Interviewer: The target is a Streptomyces allene oxide cyclase barrel-like domain-containing protein.

Target sequence: MSDVGGRSCQVIHVESEELTTQCLITIELERGSLTMQSLWSGRTSSLDMAVTGGTGVYGNARGTARYWDIATPDERLRAEILR

Starting nanobody, numbered sequentially like the target: QVQLQESGGGLVQPGGSLRLSCAASGFISGAQRMSWVRQAPGEGREWVSSINVIFDVIYYDDSVKGRFTIARDNVKNTLYLLMDSLKSDDTAVYYCTTNPFDVEKDDLEKVWGQGTQVTVSS

The two are predicted to dock like this:
């Protein structure tokens, strides 16, 4: 894999001037991968995502992930896995 | 643990060019953002440029936009900063930095290199 992860956001609803997208993210990590998804309006600087699964040591992972400061130099992601 | 080492600094005349390199040892996740930050003598650290490969997004501070180019070579695990049209105001120690990403370990500090000196003088 030449990439270390991937993102896809697809517009699923348009109301007046507002777009709602469904975003799917796969993050490759040293010992496996995580997948997560959410809806995003494109207007917030933060986003909570559901962790929907993973591979390797993250098999059957569930939990939440949060992005902060989206589209800025300080953009950050943190994930918490339920056991 | 990720370790970062910068190189490629030096003395250059105004209008000149330099290429900085940052070699990383260890794994860097696609979720980790890599950045260049600089510090002039007696001043605070100033962010210069960042790259996030998962979002395919590159950011530049306005003061360097159009003159500097950030790039990453995932095969060599190396981050570059190509600096063109250098000015005296660009004189600083340049650091490579990244924020570790590890599941359930949200208190990890930034990892910094040791820095490389860039001096622009006539």
């Amino acid at each position: 894999m030449s990439d270390v992860g991937g993102r896809s956001c697809q517009v699923i609803h348009v109301e007046s001037e507002e777009l709602t997208t469904q975003c799917l993210i796969t993050i490759e990590l040293e010992r496996g991968s995580l997948t997560m998804q959410s809806l995003w309006s494109g207007r917030t600087s933060s986003l909570d995502m559901a962790v929907t699964g993973g591979t390797g040591v993250y098999g059957n992972a569930r939990g939440t992930a949060r992005y902060w400061d989206i589209a800025t130099p300080d953009e950050r992601l943190r994930a918490e896995i339920l056991r | 643990q990720v370790q970062l080492q910068e190189s490629g600094g030096g003395l250059v005349q105004p209008g000149g060019s330099l290429r900085l390199s940052c070699a990383a040892s260890g794994f860097i996740s696609g979720a980790q953002r890599m950045s260049w930050v600089r510090q002039a003598p007696g001043e605070g650290r100033e962010w210069v440029s960042s790259i996030n490969v998962i979002f395919d997004v590159i950011y530049y501070d306005d003061s360097v936009k159009g003159r500097f180019t950030i790039a990453r070579d995932n095969v060599k695990n190396t981050l570059y900063l190509l600096m063109d049209s250098l000015k005296s105001d660009d004189t600083a120690v340049y650091y490579c930095t990244t924020n570790p990403f590890d599941v359930e370990k949200d208190d990890l500090e930034k990892v910094w290199g040791q820095g490389t000196q860039v001096t622009v003088s006539s």

Designer: Every structure and outcome here is a computed prediction about the interface, not a measurement.

Interviewer: The first round is Ser29Phe+Val103Trp. Binder Ser29 hydrogen-bonds to the target's Glu28 backbone, and Val103 rests against target Tyr58, Ala79 and Ile81. Does the variant gain or lose affinity?

Designer: It loses predicted affinity, so the starting sequence remains the working design. No reliable binding pose emerges. Two bulky rings may be hard to accommodate, though neither can be blamed alone.

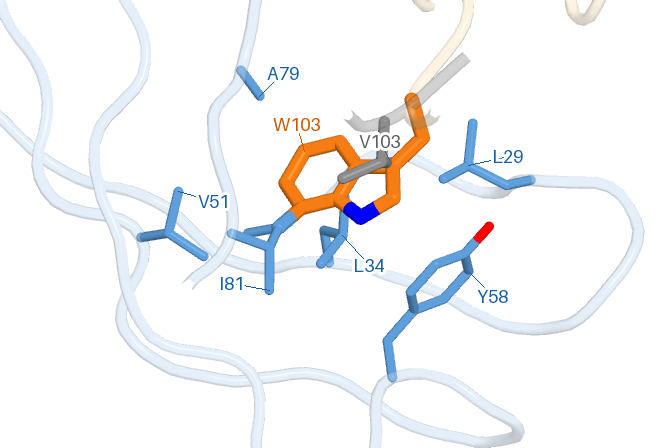
Binder Val103Trp near target Tyr58, Ala79 and Ile81, with the old side chain gray, the new one orange and target residues blue. In every panel, a dashed line is a polar contact in that particular model; the text follows the consensus of the predictions, so the two can differ.

Interviewer: What is your verdict on Val57Ile+Asp107Glu, in CDR2 and CDR3? Neither old residue has a steady target contact.

Designer: Favourable; predicted binding goes up, and both substitutions carry forward. Ile57 reaches target Ala71 and Glu107 meets target Arg78, plausibly because each side chain is a carbon longer. The pose also shifts, so the benefit may lie partly elsewhere.

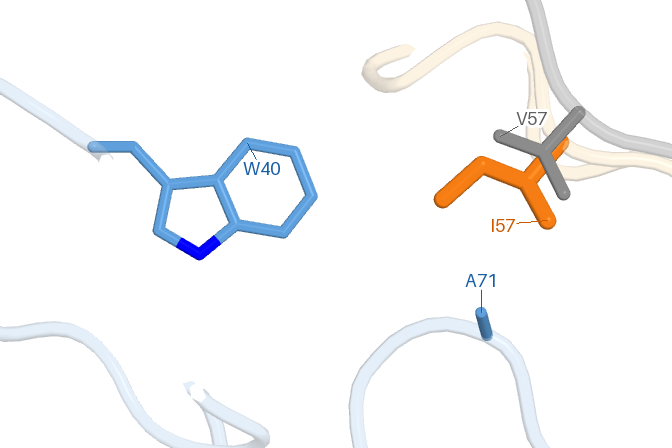
Val57Ile near target Trp40 and Ala71, with the old binder laid onto the new pose.

Interviewer: Binder Asn52 hydrogen-bonds to target Glu75, and Phe55 touches a patch including target Trp40, Leu47 and Ile70. Binder Asp106 pairs backbones with target Ala79, touches its Ile81 and salt-bridges its Arg83. Does Asn52Tyr+Phe55Val+Asp106Val favour binding or disfavour it?

Designer: It strongly disfavours it in the prediction, and is dropped. Without a dependable pose, I can only infer that changing two polar contacts while shrinking a hydrophobic one removes too much support.

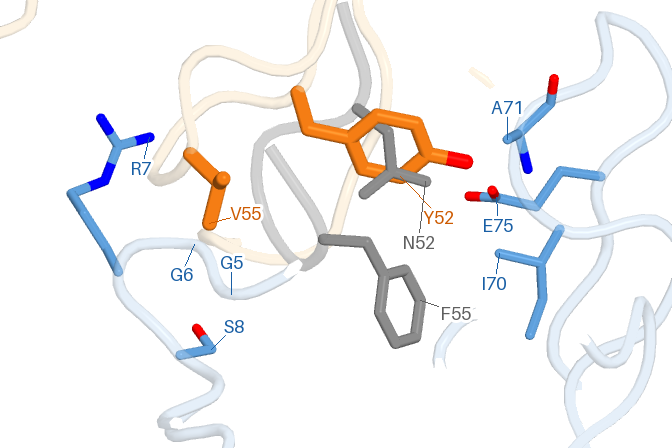
Asn52Tyr+Phe55Val laid onto the earlier design's pose, near target Arg7, Ile70 and Glu75.

Interviewer: In CDR1, Arg33 only grazes target Thr72 and Glu75, while Asp106 has the contacts just described. Following Arg33Thr+Asp106Gly, how does the binder compare with the working design?

Designer: It is predicted to bind better and becomes the working design. In a shifted pose, Thr33 touches target Ala71 and hydrogen-bonds to target Glu75. Gly106 gives up the salt bridge but keeps the backbone bond, which needs no side chain. Compact threonine may fit better than arginine, although the substitutions aren't separated.

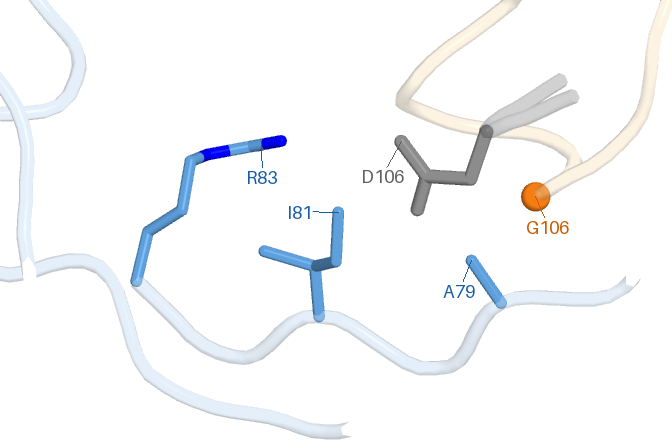
Asp106Gly beside target Ala79, Ile81 and Arg83.

Interviewer: Binder Ser29 bonds to the target's Glu28 backbone, and Ser50 in CDR2 touches target Ala71. True or false: with Ser29Lys+Ser50Trp, the binder no longer binds as well.

Designer: False; it is expected to bind about as well, and the working design stays. Lys29 salt-bridges target Glu28, while Trp50 bonds to the target's Ala71 backbone and lies against its Thr72 and Pro73. Binder Thr33 and Asn52 lose some packing, which may offset those gains.

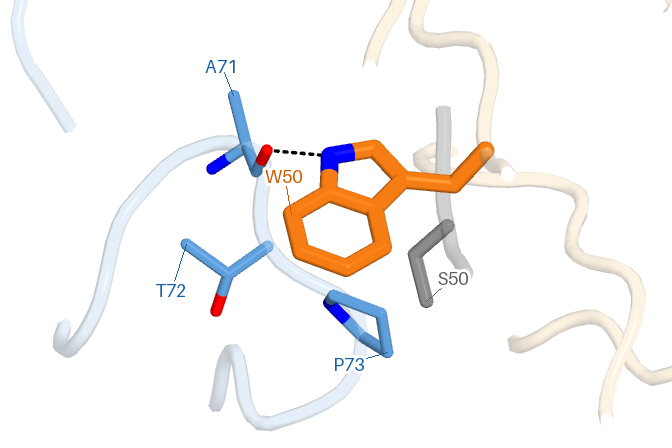
Ser50Trp beside target Ala71, Thr72 and Pro73.

Interviewer: Binder Gln32 and Pro100 lack steady contacts, and Phe101 in CDR3 sits on target Leu77, Ala79 and Ile81. Does Gln32Leu+Pro100Lys+Phe101Leu gain or lose affinity?

Designer: It gains predicted affinity, and all three carry forward. Leu32 meets target Ile27 and Tyr67, Leu101 also meets that isoleucine, and Lys100 has no steady partner. Binder Asn52 gains a hydrogen bond to target Tyr67. Leucines from two loops covering one hydrophobic spot could explain the gain, but individual credit is uncertain.

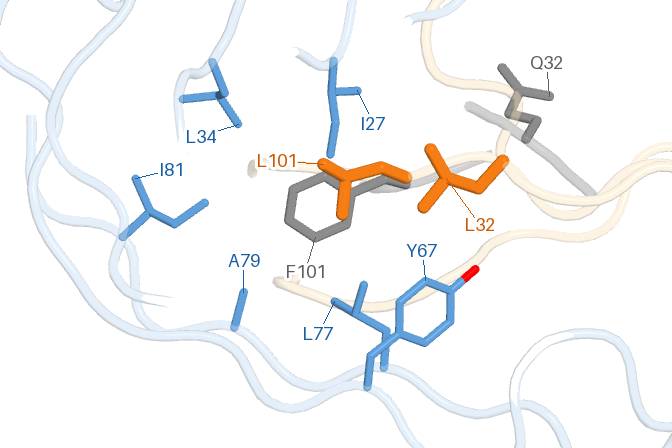
Gln32Leu+Phe101Leu with target Ile27, Tyr67, Leu77 and Ile81.

Interviewer: Binder Thr33 hydrogen-bonds to target Glu75, while Asn52 bonds to target Tyr67 and touches its Ile70. What verdict does Thr33Asn+Asn52Phe get?

Designer: Very unfavourable; predicted binding falls sharply, so neither is kept. Asn33 still bonds to target Glu75, but Phe52 lies against target Ala71, Thr72 and Glu75, and binder Ser50 loses its hold on that alanine. The ring cannot replace asparagine's hydrogen bond and may crowd its neighbours.

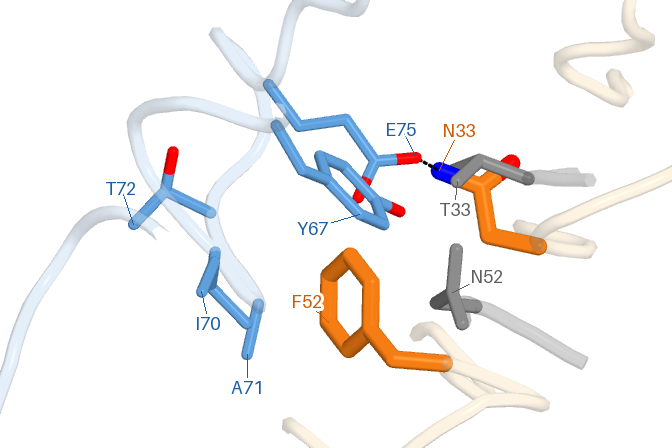
Thr33Asn+Asn52Phe among target Tyr67, Ile70, Ala71 and Glu75.

Interviewer: Binder Ser29 now touches target Leu29 and bonds to its Glu30 backbone. Asn99 in CDR3 hydrogen-bonds to target Glu75. Does Ser29Arg+Asn99Gly favour binding or disfavour it?

Designer: Neither, the prediction suggests, so the working design stands. Arg29 rests against target Glu28 and Leu29, and Gly99 has no steady contact. The old hydrogen bonds appear dispensable, at least in this combination.

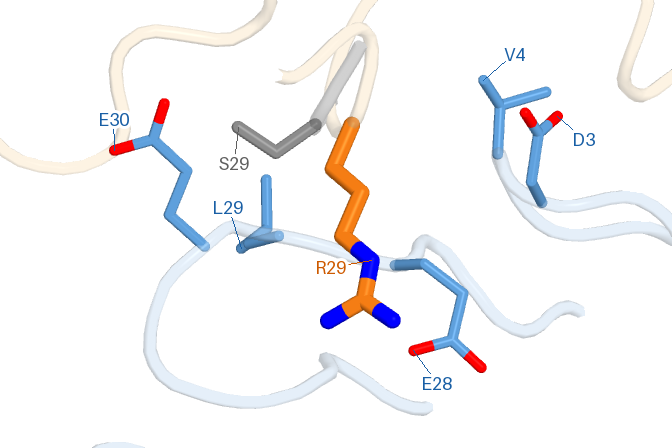
Binder Ser29Arg near target Glu28, Leu29 and Glu30.

Interviewer: In CDR2, Ile57 touches target Trp40, Ile70 and Ala71, and Tyr59 covers target Ala71, Thr72 and Pro73. How does the binder compare after Ile57Val+Tyr59His?

Designer: It is modelled to bind comparably, and the pair isn't adopted. Val57 keeps the same partners, suggesting that isoleucine's extra carbon matters little in this pose. His59 loses target Pro73 and binder Ser50 loses its bond to target Ala71, with no evident net cost.

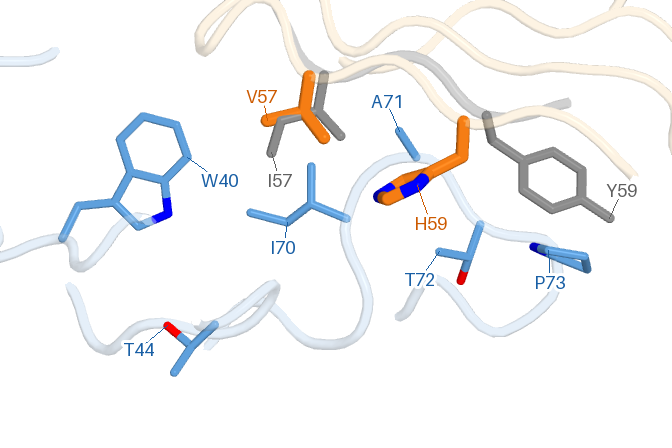
Ile57Val+Tyr59His beside target Trp40, Ile70, Ala71 and Pro73.

Interviewer: Binder Gly30 pairs backbones with target Glu28. Binder Ile54 lies on target Gly5 and Gly6, its backbone bonding to target Arg7. True or false: with Gly30Val+Ile54Arg, the binder no longer binds as well.

Designer: True, it is predicted to bind less well, and is set aside. Val30 has no steady contact, and Arg54 touches target Ile25 instead of the old partners. Either substitution could be responsible, since both positions lose a backbone hydrogen bond to a target strand.

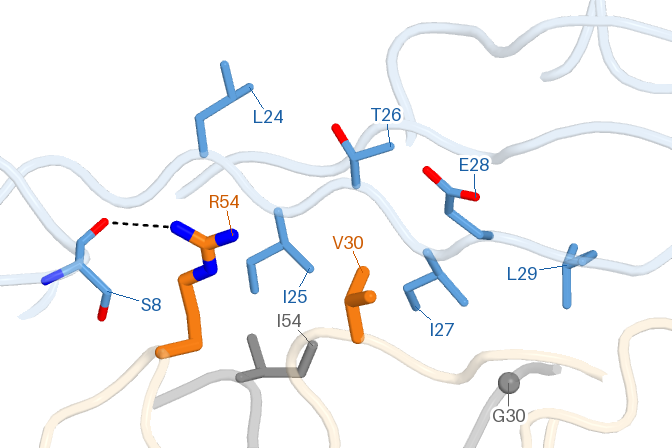
Gly30Val+Ile54Arg near target Ser8, Ile25 and Glu28.

Interviewer: Next is Ile54Leu+Asp56Ser+Leu101Asn. Binder Ile54 lies on those glycines, Asp56 salt-bridges target Arg7, and Leu101 touches target Ile27. Is affinity gained or lost?

Designer: Much predicted affinity is lost, and nothing carries forward. The pose shifts: Leu54 keeps the backbone bond but leaves target Gly5, Ser56 only brushes target Arg7, and Asn101 bonds to the target's Leu77 backbone. Binder positions 32 and 101 both leave target Ile27, so lost hydrophobic cover is one plausible cause.

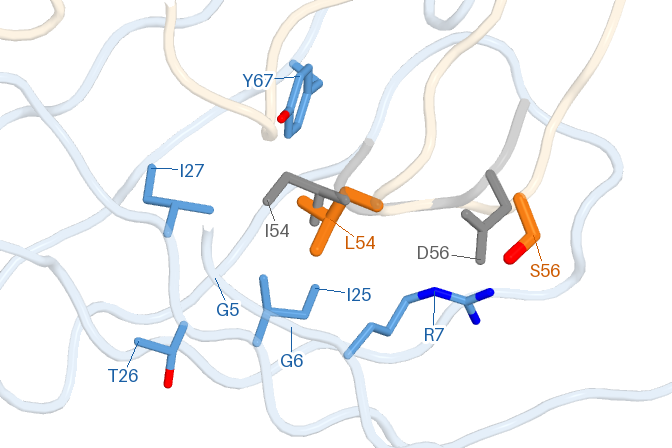
Ile54Leu+Asp56Ser with target Gly5, Gly6, Arg7 and Ile25.

Interviewer: Ile28 in CDR1 touches target Val4, Thr33 bonds to and rests against target Glu75, and Gly106 pairs backbones with target Ala79. Your verdict on Ile28Pro+Thr33Ser+Gly106Asp?

Designer: Unfavourable; computed binding drops steeply, and the working design stays. Pro28 loses contact, and Ser33 keeps the hydrogen bond without the packing. Asp106 regains its salt bridge to target Arg83, which doesn't rescue the variant. Threonine's methyl group may matter, or proline may distort the loop.

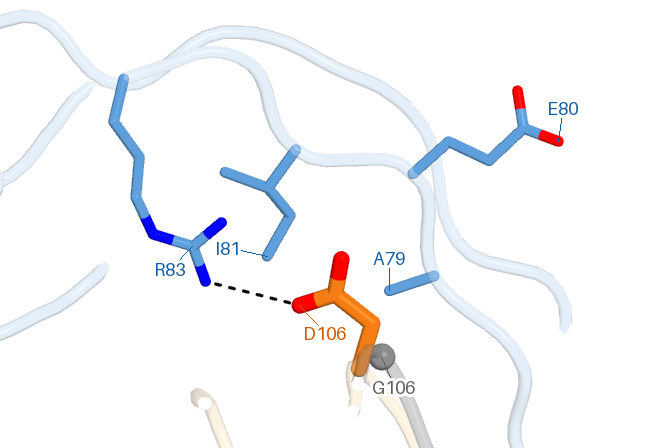
Gly106Asp beside target Ala79, Ile81 and Arg83.

Interviewer: Binder Ser29 contacts target Leu29 and Glu30, Thr33 holds target Glu75, and Ile54 lies along target Gly5 to Arg7. Does Ser29Val+Thr33Lys+Ile54Asn favour binding or disfavour it?

Designer: It heavily disfavours predicted binding and is discarded. Val29 hardly reaches the target, Lys33 hydrogen-bonds to the target's Thr72 backbone instead of its Glu75, and Asn54 bonds to target Ser8. Binder Gly30 loses its backbone pairing and Leu32 leaves target Ile27, so the new polar contacts probably displace more useful ones.

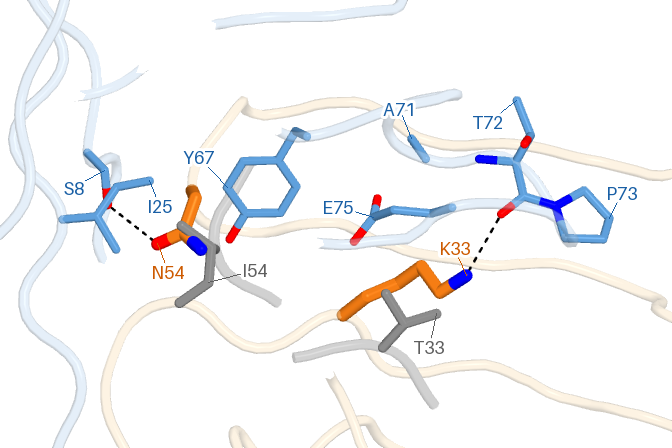
Thr33Lys+Ile54Asn among target Ser8, Ile25, Thr72 and Glu75.

Interviewer: Ala31 in CDR1 just brushes target Val4, and Asp56 salt-bridges target Arg7. Following Ala31Ile+Asp56Gly, how does the binder compare?

Designer: Its predicted binding is comparable, so the working design is unchanged. Ile31 still only skims target Val4, Gly56 has no steady contact, and binder Leu101 picks up target Leu77. The salt bridge may be worth little, as is common when water competes for the charges.

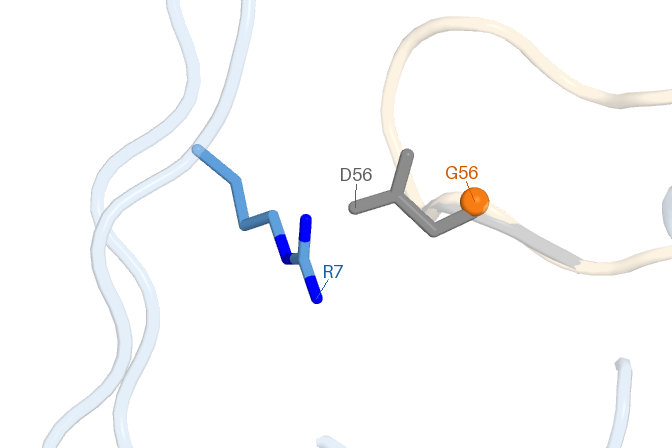
Asp56Gly beside target Arg7.

Interviewer: Binder Ala31 grazes target Val4, and Phe55 sits among target Arg7, Ile25, Trp40, Leu47 and Ile70. True or false: with Ala31Leu+Phe55Met, the binder no longer binds as well.

Designer: False; modelled binding is about the same, though the pair isn't kept. Leu31 remains peripheral, and Met55 retains all those partners except target Ile70. A long, flexible hydrophobic side chain seems able to stand in for the ring.

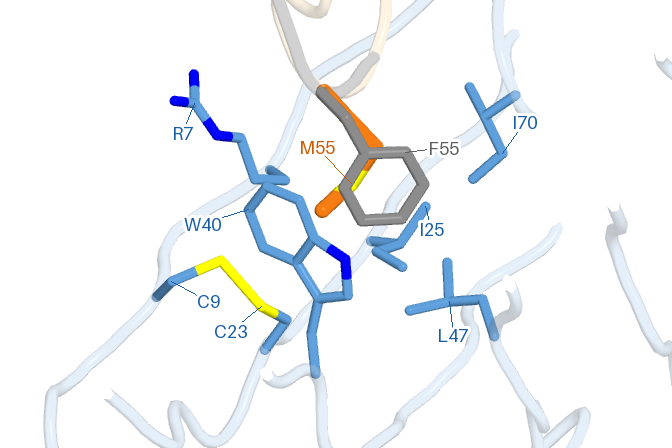
Phe55Met among target Arg7, Ile25, Trp40, Leu47 and Ile70.

Interviewer: Binder Phe55 occupies that patch, Tyr59 covers target Ala71 to Pro73, and Leu101 touches target Ile27. Does Phe55Val+Tyr59Glu+Leu101Met gain or lose affinity?

Designer: It loses predicted affinity and is dropped. Val55 no longer reaches target Arg7 or Ile25, and Glu59 keeps only target Ala71. Met101 adds target Met36 and Leu77, but binder Leu32 leaves target Ile27. Thinner packing by CDR2 is a likely contributor.

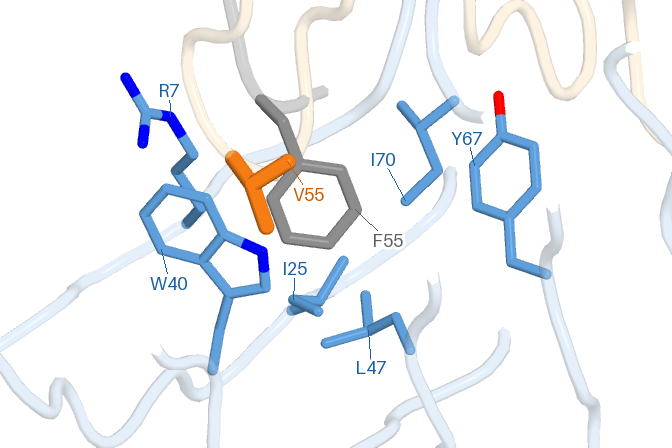
Phe55Val among target Arg7, Ile25, Trp40, Leu47 and Ile70.

Interviewer: Which design comes out best overall?

Designer: The working design from round six, carrying Gln32Leu+Arg33Thr+Val57Ile+Pro100Lys+Phe101Leu+Asp106Gly+Asp107Glu. It is predicted to bind far better than the start, with a confidently modelled interface.

Its sequence: QVQLQESGGGLVQPGGSLRLSCAASGFISGALTMSWVRQAPGEGREWVSSINVIFDIIYYDDSVKGRFTIARDNVKNTLYLLMDSLKSDDTAVYYCTTNKLDVEKGELEKVWGQGTQVTVSS

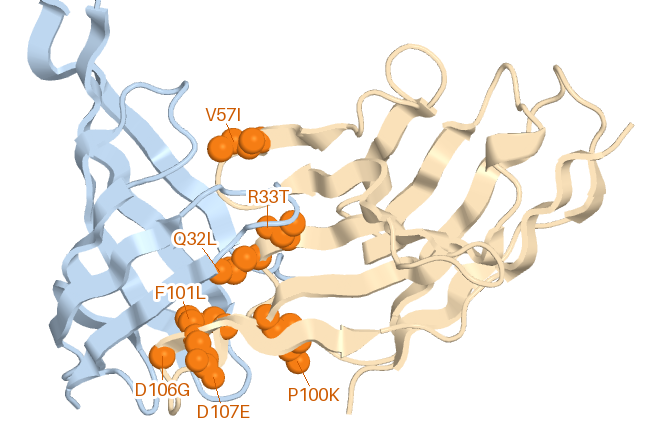
The whole final complex, with the target pale blue, the binder pale orange and side chains that differ from the start as orange spheres.

Interviewer: What does this target want from a binder?

Designer: Since substitutions come in groups, preferences at single positions are inferences. The predictions favour hydrophobic cover for target Ile27, supplied by binder Leu32 and Leu101. They also favour a large hydrophobic residue at binder position 55, phenylalanine or methionine, spanning target Ile25, Trp40 and Leu47. Binder position 57 accepts isoleucine or valine, and 59 a tyrosine or histidine ring.

Small polar residues are favoured at binder Thr33, facing target Glu75, and binder Asn52, facing target Tyr67. Binder Gly30, Ile54 and Gly106 supply backbone bonds to target Glu28, Arg7 and Ala79, respectively. Binder positions 29, 31, 50, 56 and 99 tolerate some change.

The predictions argue against aromatic rings at binder position 52, valine at 55, and replacing Thr33 or Ile54, since every variant with such a change fares worse. Salt bridges bring no consistent predicted benefit, so close packing and backbone pairing are the features to preserve.